Nanobody variants against a Klebsiella pneumoniae glycosyltransferase

The starting design is a nanobody (VHH) that sits against a largely helical face of its target, a glycosyltransferase from Klebsiella pneumoniae. Every structure and binding effect described here is computed, and none has been measured.

Target sequence: MLDLEKILLILLENKSKIKRKIIFNIYGEGVLEKYIQGLKDRYRESIVVNIYGYVSDLSHIYKNNDLHIILSKDEAFGRVITEAMAFYMPTVCYDKGAFPEIIDDNINGVLSNSEENLALSIIYLENNFSVYRAMCLRAREKFLSKYESSIFVRNTLNVIDEALKNEV

Starting nanobody: QVQLQESGGGLVQPGGSLRLSCAASGSIFEENLMGWYRQTPGNQRELVATILDTGSTNYADSLKGRFTISRENAENTVYLQMNSLKPEDTAIYYCKYEAIDDDFNPYEYWGQGTQVTVSS

Co-folded model of the target and the binder:
Amino acid sequence: MLDLEKILLILLENKSKIKRKIIFNIYGEGVLEKYIQGLKDRYRESIVVNIYGYVSDLSHIYKNNDLHIILSKDEAFGRVITEAMAFYMPTVCYDKGAFPEIIDDNINGVLSNSEENLALSIIYLENNFSVYRAMCLRAREKFLSKYESSIFVRNTLNVIDEALKNEV
Amino acid sequence: QVQLQESGGGLVQPGGSLRLSCAASGSIFEENLMGWYRQTPGNQRELVATILDTGSTNYADSLKGRFTISRENAENTVYLQMNSLKPEDTAIYYCKYEAIDDDFNPYEYWGQGTQVTVSS
Repeated sequence: MLDLEKILLILLENKSKIKRKIIFNIYGEGVLEKYIQGLKDRYRESIVVNIYGYVSDLSHIYKNNDLHIILSKDEAFGRVITEAMAFYMPTVCYDKGAFPEIIDDNINGVLSNSEENLALSIIYLENNFSVYRAMCLRAREKFLSKYESSIFVRNTLNVIDEALKNEV
Repeated sequence: QVQLQESGGGLVQPGGSLRLSCAASGSIFEENLMGWYRQTPGNQRELVATILDTGSTNYADSLKGRFTISRENAENTVYLQMNSLKPEDTAIYYCKYEAIDDDFNPYEYWGQGTQVTVSS
């Protein structure tokens, strides 16, 4: 699992290269909540970290965020990636397991092996809006071509809340 | 806002061809995804083909080889060349435009549709 604190520190070291405010929205419940609260408190003068816990309306998550980040190498997150793609959301995730079958690196998302590469990818996309837009559209295009069926897509949009409960 | 103008539909004999066009106007982003969908009465719209601004294409598996999507970016127009038409291709064909706005929000617009009828 990639370390969120290392990512935050790299973003802070490169703050002069960042044009927009970066907000980390953390969803779900688990053993890492105390660690994340510590990060929020320690860095609150520099980086916005919001902790939402469990959220049942997953379409709200995808509509209120610009980039999906997975720090785990747990392959159970593969379905979450394809659901994010349905909402035009690219994913930055670990270069392992099934993720490279879903993510075409630097085309419809980003595959990363280090906290440094992940943070630099965030900075790059923030600085290169036309690349980010293309990546969003390519994520959507791959969803339509490989993961959508007319029955699957329509039923999945109604059932996404239940599926993501089981993955957190 | 974006406006989509479809044309090229109509009545054709089995085995015939039609070429649909869709011109997009208004607040057009350079990075966009355009496509064609079709719908028969009582059914949901189904994907026919998509094309990115870069020219990258994608097709529904059942339609590969008979239909070709292309685009002219200088005029923000996409085309669907439909060959070897069959009665089951009879549908309303809709153009779709998708983009990401300056606030990072995706949005889409649909055309009003153009009827394609393949007489049996």

Residues are numbered sequentially along each chain, not by an antibody scheme. In the binder's CDR1, Phe29 and Glu31 meet target Arg133, and Leu33 rests on target Glu141. In CDR2, Leu52 and Asn58 lie along the same helix. CDR3 places Ile100 between that helix and target Tyr88, while its Glu98 and Asp102 form salt bridges with target Arg140 and Arg133, respectively. Each variant is made from, and compared with, the best design so far, called the reference.

1. What happens when p.Leu33Gly and p.Leu52Val are made together? The pair is predicted to be severely damaging. In the reference, binder Leu33 lies against target Glu141, and binder Leu52 covers target Leu137, Arg138 and Glu141. The variant cannot be placed reliably on the target. Shortening both leucines plausibly removes too much nonpolar contact with the helix, although their separate effects are unknown.

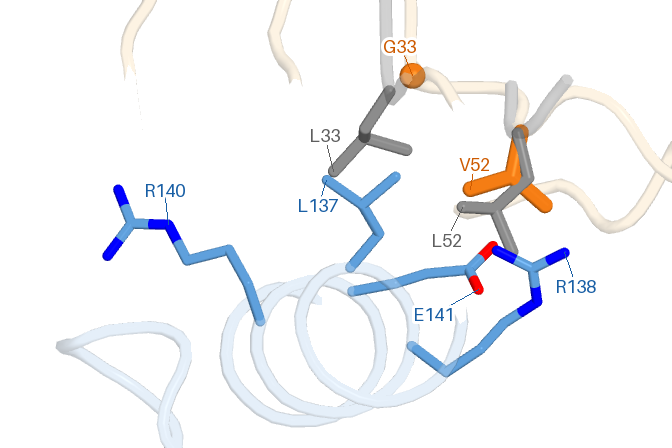
The mutations p.Leu33Gly and p.Leu52Val, with old side chains in gray, new ones in orange, and target Leu137, Arg138, Arg140 and Glu141 in blue. In every panel, a dashed line is a polar contact in that particular model; the text goes by what most predictions agree on, which may be fewer bonds.

2. How does CDR3 respond to p.Ile100Tyr with p.Pro106Met? This combination is also predicted to be highly damaging. Binder Ile100 normally nestles among target Tyr88, Arg133, Cys136 and Leu137, and binder Pro106 leans on that same tyrosine. No dependable pose emerges for the variant. A large ring may crowd the site, or losing proline may loosen the loop.

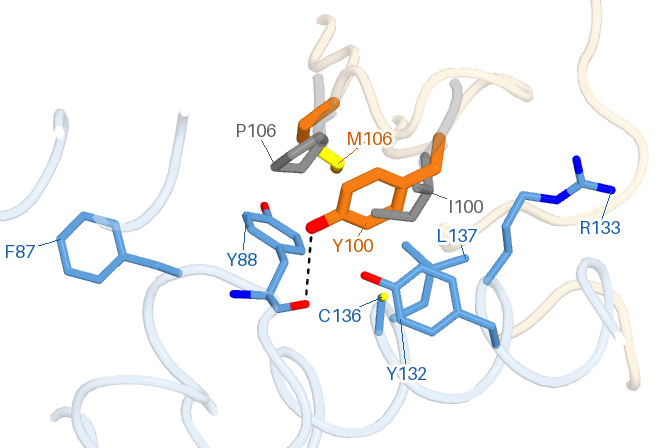
The mutations p.Ile100Tyr and p.Pro106Met near target Tyr88, Arg133, Cys136 and Leu137.

3. Does p.Leu52Ile make a difference? It is predicted to be tolerated, with no real gain, so the reference keeps leucine. The isoleucine contacts target Ala134 instead of Leu137, Arg138 and Glu141. A nonpolar side chain of equal size can apparently find comparable support elsewhere on the helix.

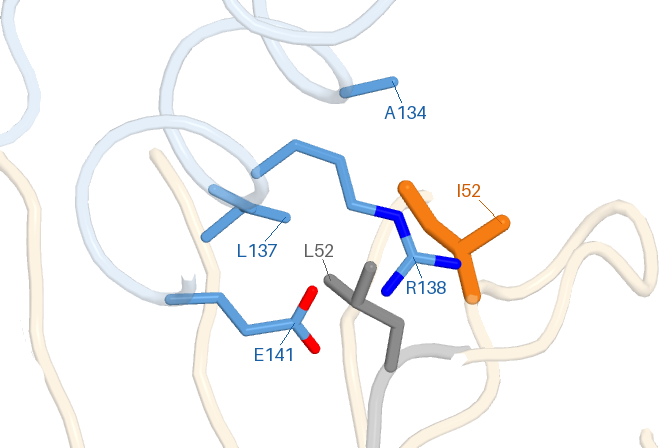
The mutation p.Leu52Ile beside target Ala134, Leu137, Arg138 and Glu141.

4. What follows from p.Thr50Trp and p.Glu108Leu? Together they are predicted to be severely damaging. In the reference, binder Thr50 only grazes target Glu141 and Leu144, as binder Glu108 does target Tyr88. The variant has no trustworthy placement. Tryptophan may need more room than is available, and leucine removes a negative charge, but neither can be singled out.

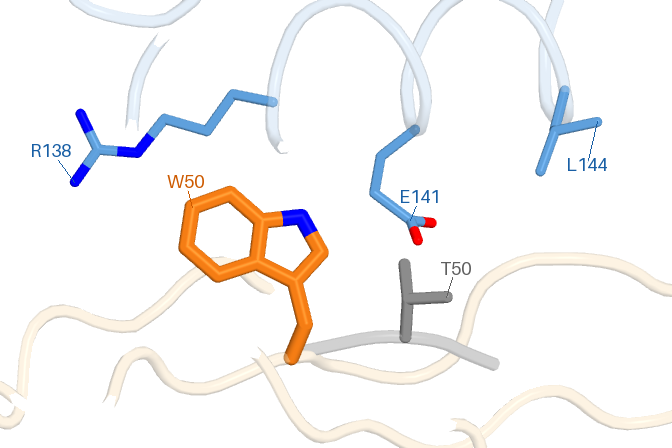
The mutation p.Thr50Trp with target Arg138, Glu141 and Leu144.

5. How does p.Leu33Asp fare? The prediction is that it is damaging. The leucine's contact with target Glu141 disappears, and the aspartate finds no lasting partner. The nanobody shifts, and its Phe29 leaves target Arg133. A likely reason is that a carboxylate both gives up nonpolar contact and repels the target's glutamate.

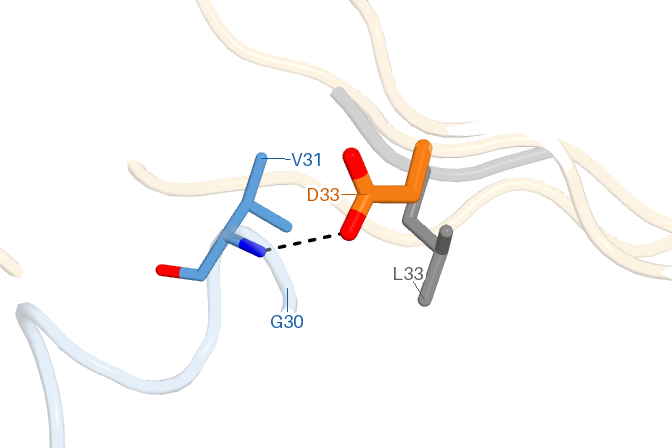
The mutation p.Leu33Asp, with the old binder laid onto the new pose and target Gly30 and Val31 drawn.

6. What is the effect of p.Ile100Asp? This mutation is predicted to be damaging. Aspartate keeps the contacts with target Tyr88 and Arg133, including the backbone hydrogen bond, and adds a salt bridge to that arginine, but it loses target Cys136 and Leu137. As the pose moves, binder Thr50 gains a hydrogen bond to target Arg138, while binder Phe29, Glu31 and Phe104 all lose some packing. The new polar bonds seem a poor exchange for isoleucine's fit.

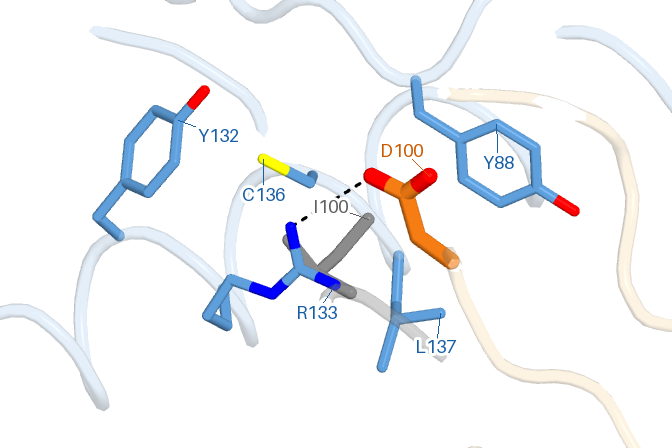
The mutation p.Ile100Asp among target Tyr88, Arg133, Cys136 and Leu137.

7. What does p.Thr57Gly do in CDR2? It is predicted to be advantageous, and the variant becomes the reference. The threonine only brushes target Glu141, and the glycine has no persistent contact, so the contacts do not explain the gain. Glycine's backbone freedom might let the loop settle more comfortably.

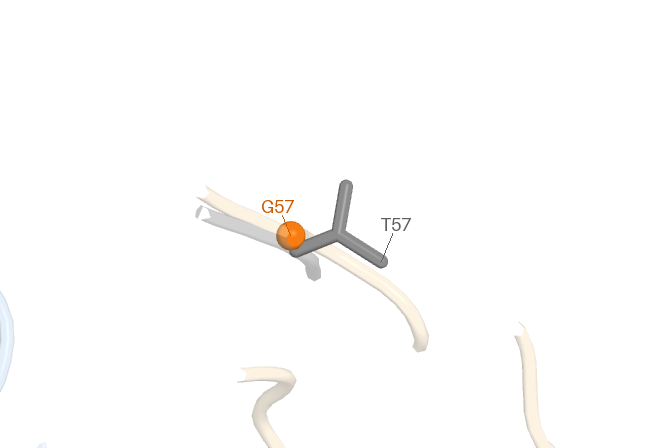
The mutation p.Thr57Gly, with no target residue close enough to be drawn.

8. How do p.Phe104Arg and p.Pro106Glu act together? They are predicted to be advantageous, and both are carried forward. Binder Phe104 lies against target Arg20, Asp66, Phe129 and Tyr132. The arginine replacing it hydrogen-bonds to the target backbone at Asn65, Phe87 and Tyr88, also bonds to target Tyr132, and rests against target Asp66 and Met89. Binder Glu106 keeps proline's contact with target Tyr88. Among other adjustments, binder Glu30 gains a salt bridge to target Arg133 as binder Phe29 leaves it. Arginine's hydrogen-bond donors suit backbone carbonyls, which may help, but the credit belongs to the pair.

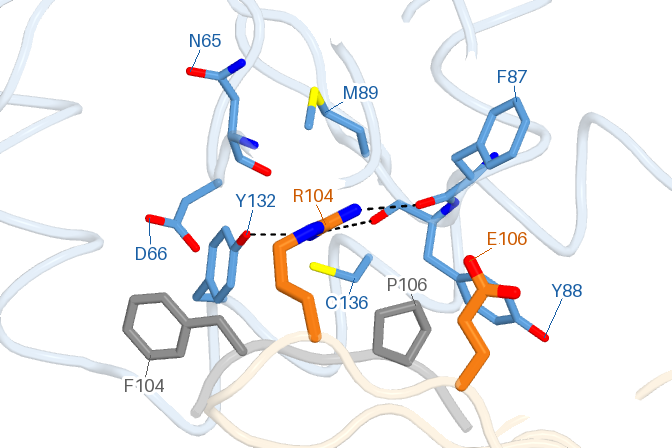
The mutations p.Phe104Arg and p.Pro106Glu with target Asn65, Asp66, Phe87, Tyr88, Met89 and Tyr132.

9. Does shortening a side chain with p.Glu31Asp matter? The change is predicted to be tolerated, and the reference stays as it is. Aspartate preserves the hydrogen bond to target Ser130 and the salt bridge to target Arg133, though it no longer reaches target Ala134. Elsewhere, binder Thr50 and Ser56 gain bonds to target Arg138 while other contacts lapse. Either acid seems able to serve here.

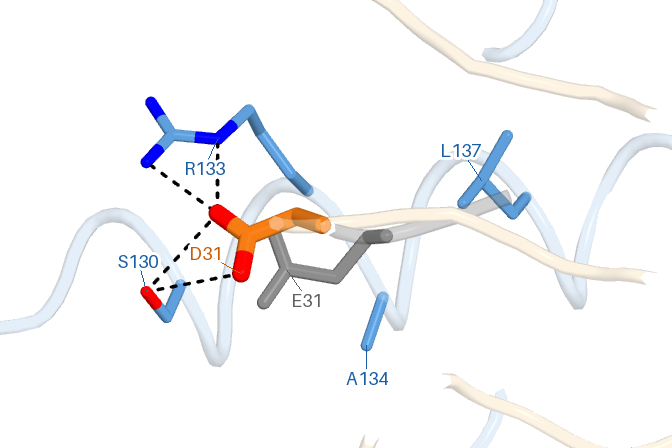
The mutation p.Glu31Asp beside target Ser130, Arg133 and Ala134.

10. What if p.Glu31Asp is accompanied by p.Asn58Asp? Now the result is predicted to be damaging. Binder Asp31 makes the same contacts as when tested alone, which points to position 58. There, asparagine lies against target Glu141 and hydrogen-bonds to target Ser145. Aspartate loses these contacts and brings a negative charge close to the glutamate, so repulsion is a likely cause.

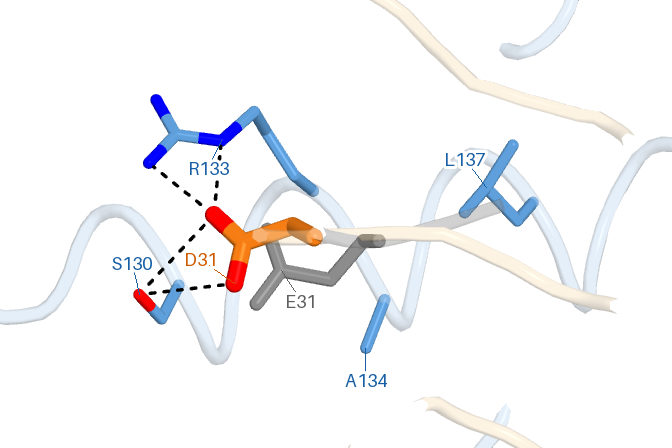
The p.Glu31Asp site in this variant, with target Ser130, Arg133 and Ala134.

11. What comes of p.Ile100Val? It is predicted to be severely damaging. In the current reference the isoleucine contacts target Tyr88 and Leu137, whereas valine contacts target Tyr88 and Arg133. Binder Thr50 also comes away from target Glu141, although binder Arg104 adds contacts with target Tyr62 and Tyr132. Isoleucine's extra carbon may be needed to fill the site, but these modest changes do not fully account for so large an effect.

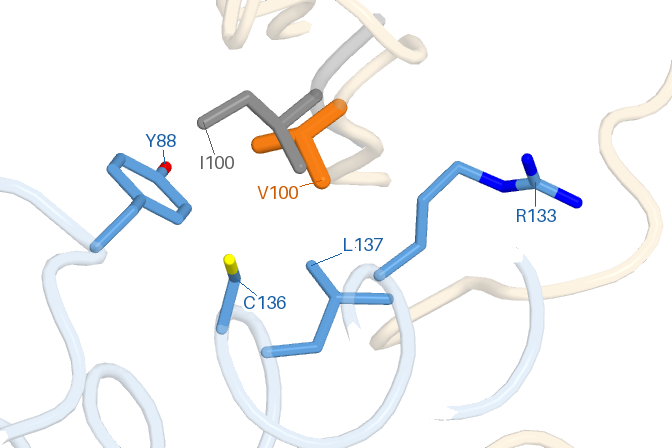
The mutation p.Ile100Val among target Tyr88, Arg133, Cys136 and Leu137.

12. How does a variant with p.Glu98Met and p.Arg104Phe compare? The pair is predicted to be tolerated, with no net change, and is not kept. Binder Met98 trades a hydrogen bond to target Tyr88 and a salt bridge to target Arg140 for packing against target Leu137 and Arg140. Binder Phe104 gives up arginine's hydrogen bonds and settles on target Phe129 and Tyr132, and the pose shifts. A gain at one position could be masking a loss at the other, or both changes could be neutral.

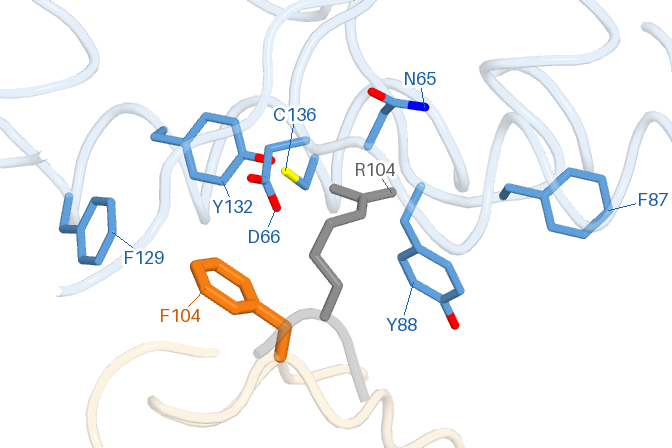
The mutation p.Arg104Phe with target Asn65, Asp66, Phe87, Tyr88, Phe129 and Tyr132.

13. What about p.Glu98Ala on its own? This mutation is predicted to be advantageous and enters the reference. Alanine gives up the bonds to target Tyr88 and Arg140 and only skims target Tyr88 and Leu137. Meanwhile, binder Thr50 and the backbone of binder Ser56 gain hydrogen bonds to target Arg138, and binder Ile100 meets target Arg133. Binder Glu30 loses its salt bridge, and binder Glu31 some packing. A small residue may let the surrounding interface seat better, and it avoids the cost of stripping water from a charged group.

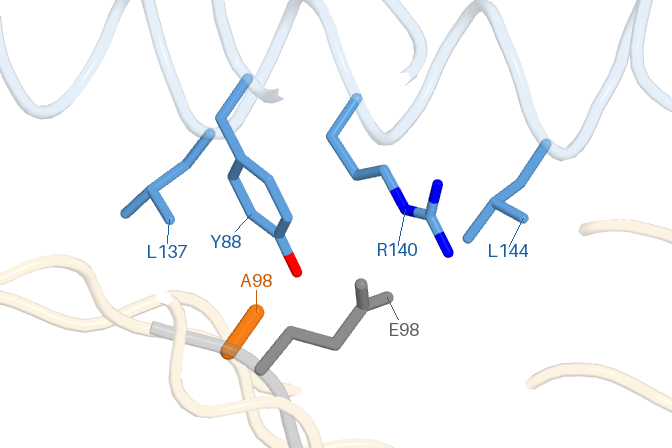
The mutation p.Glu98Ala near target Tyr88, Leu137, Arg140 and Leu144.

14. How does p.Ala99Gly affect the design? It is predicted to be damaging. Both residues make only glancing contact with target Leu137, so direct contacts offer no explanation. Some packing is gained elsewhere, but binder Glu31 loses its hydrogen bond to target Ser130, and binder Arg104 loses its hold on target Asp66 and the Tyr88 backbone. Glycine may make CDR3 too flexible.

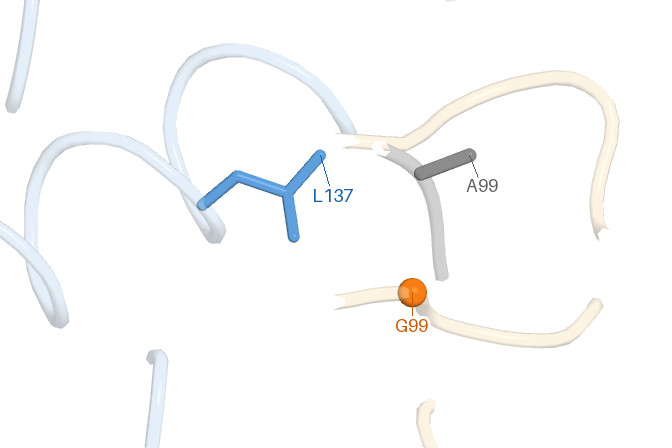
The mutation p.Ala99Gly beside target Leu137.

15. What results from p.Glu108Tyr? The mutation is predicted to be highly damaging. In this reference, binder Glu108 hydrogen-bonds to target Tyr88 and forms a salt bridge with target Arg140. Tyrosine makes neither bond and hardly reaches target Tyr88, while binder Arg104 slips from target Asp66 and Met89. Binder Lys96 is no longer near the like-charged target Arg140, but that relief seems too little to replace the acid.

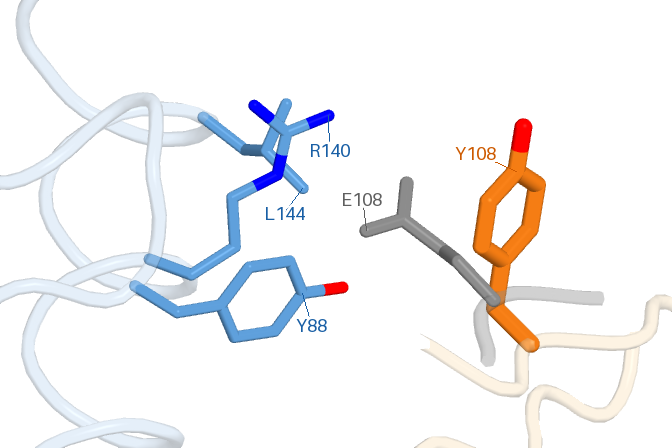
The mutation p.Glu108Tyr with target Tyr88, Arg140 and Leu144.

16. And what does p.Glu108Arg do? It too is predicted to be severely damaging. The glutamate's bonds give way to a positive charge beside target Arg140. Binder Lys96 again moves clear of that arginine, and binder Arg104 exchanges some of its contacts. Since a neutral ring also fares badly, losing the acid may matter as much as adding repulsion.

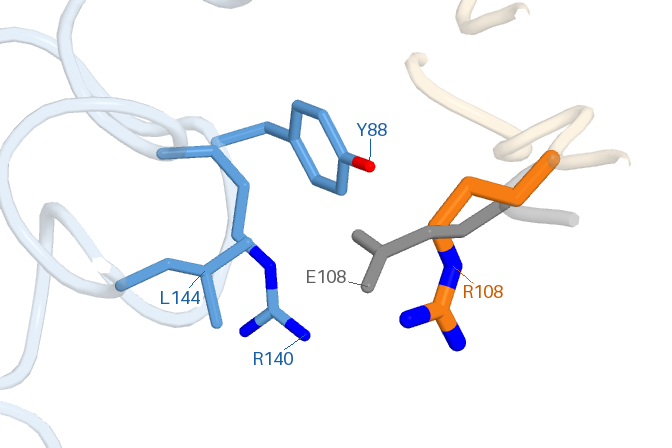
The mutation p.Glu108Arg with target Tyr88, Arg140 and Leu144.

17. What is the outcome of p.Leu52Tyr with p.Ala98Val? The combination is predicted to be highly damaging. In the reference, binder Leu52 rests on target Ala134 and Arg138, and binder Ala98 lightly touches target Tyr88 and Leu137. The variant yields no reliable pose. Both side chains grow, so crowding is plausible, but it cannot be assigned to either site.

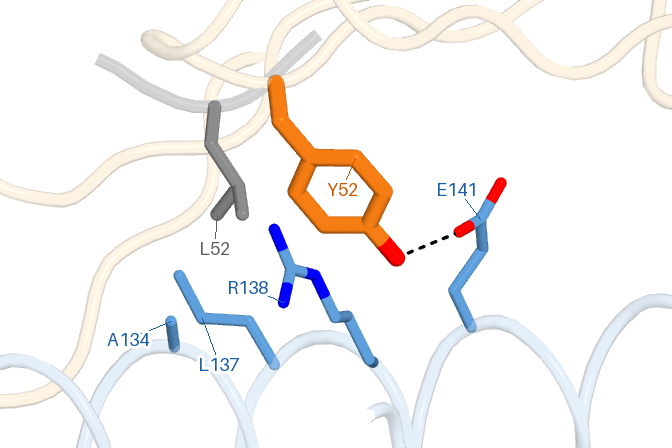
The mutation p.Leu52Tyr beside target Ala134, Leu137, Arg138 and Glu141.

The best design overall is variant 13, which carries p.Thr57Gly, p.Glu98Ala, p.Phe104Arg and p.Pro106Glu. Relative to the start, this set is predicted to be strongly advantageous, and its interface is modelled with confidence.

Final nanobody: QVQLQESGGGLVQPGGSLRLSCAASGSIFEENLMGWYRQTPGNQRELVATILDTGSGNYADSLKGRFTISRENAENTVYLQMNSLKPEDTAIYYCKYAAIDDDRNEYEYWGQGTQVTVSS

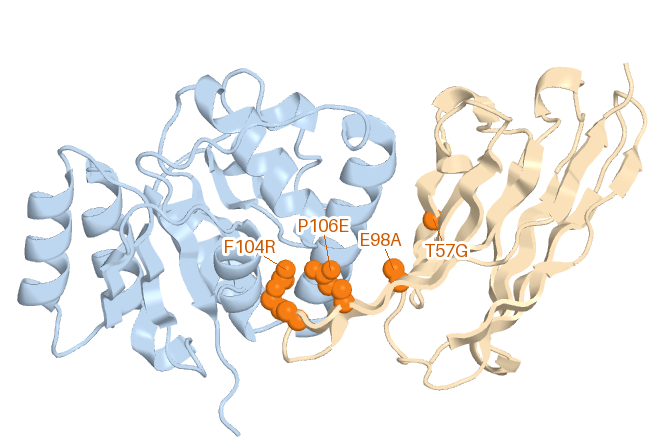
The whole final complex, with the target in pale blue, the binder in pale orange and side chains that differ from the start as orange spheres.

Along this target's helix, the predictions favor medium-sized nonpolar side chains on the binder: leucine at 33, leucine or isoleucine at 52, and specifically isoleucine at 100. They favor acids facing the target's arginines, with binder Glu31 or Asp31 and the untested Asp102 at target Arg133, and binder Glu108 at target Arg140 and Tyr88. Near target Glu141 they favor neutral partners, such as binder Thr50 and Asn58.

The predictions also favor glycine at binder position 57, alanine at 98 and 99, and Arg104 together with Glu106 against the target's loops. They disfavor aspartate at binder positions 33, 58 and 100, valine at 100, glycine at 99, and loss of the acid at 108. Large aromatics at 50, 52 and 100 look risky too, although each appears only alongside another mutation.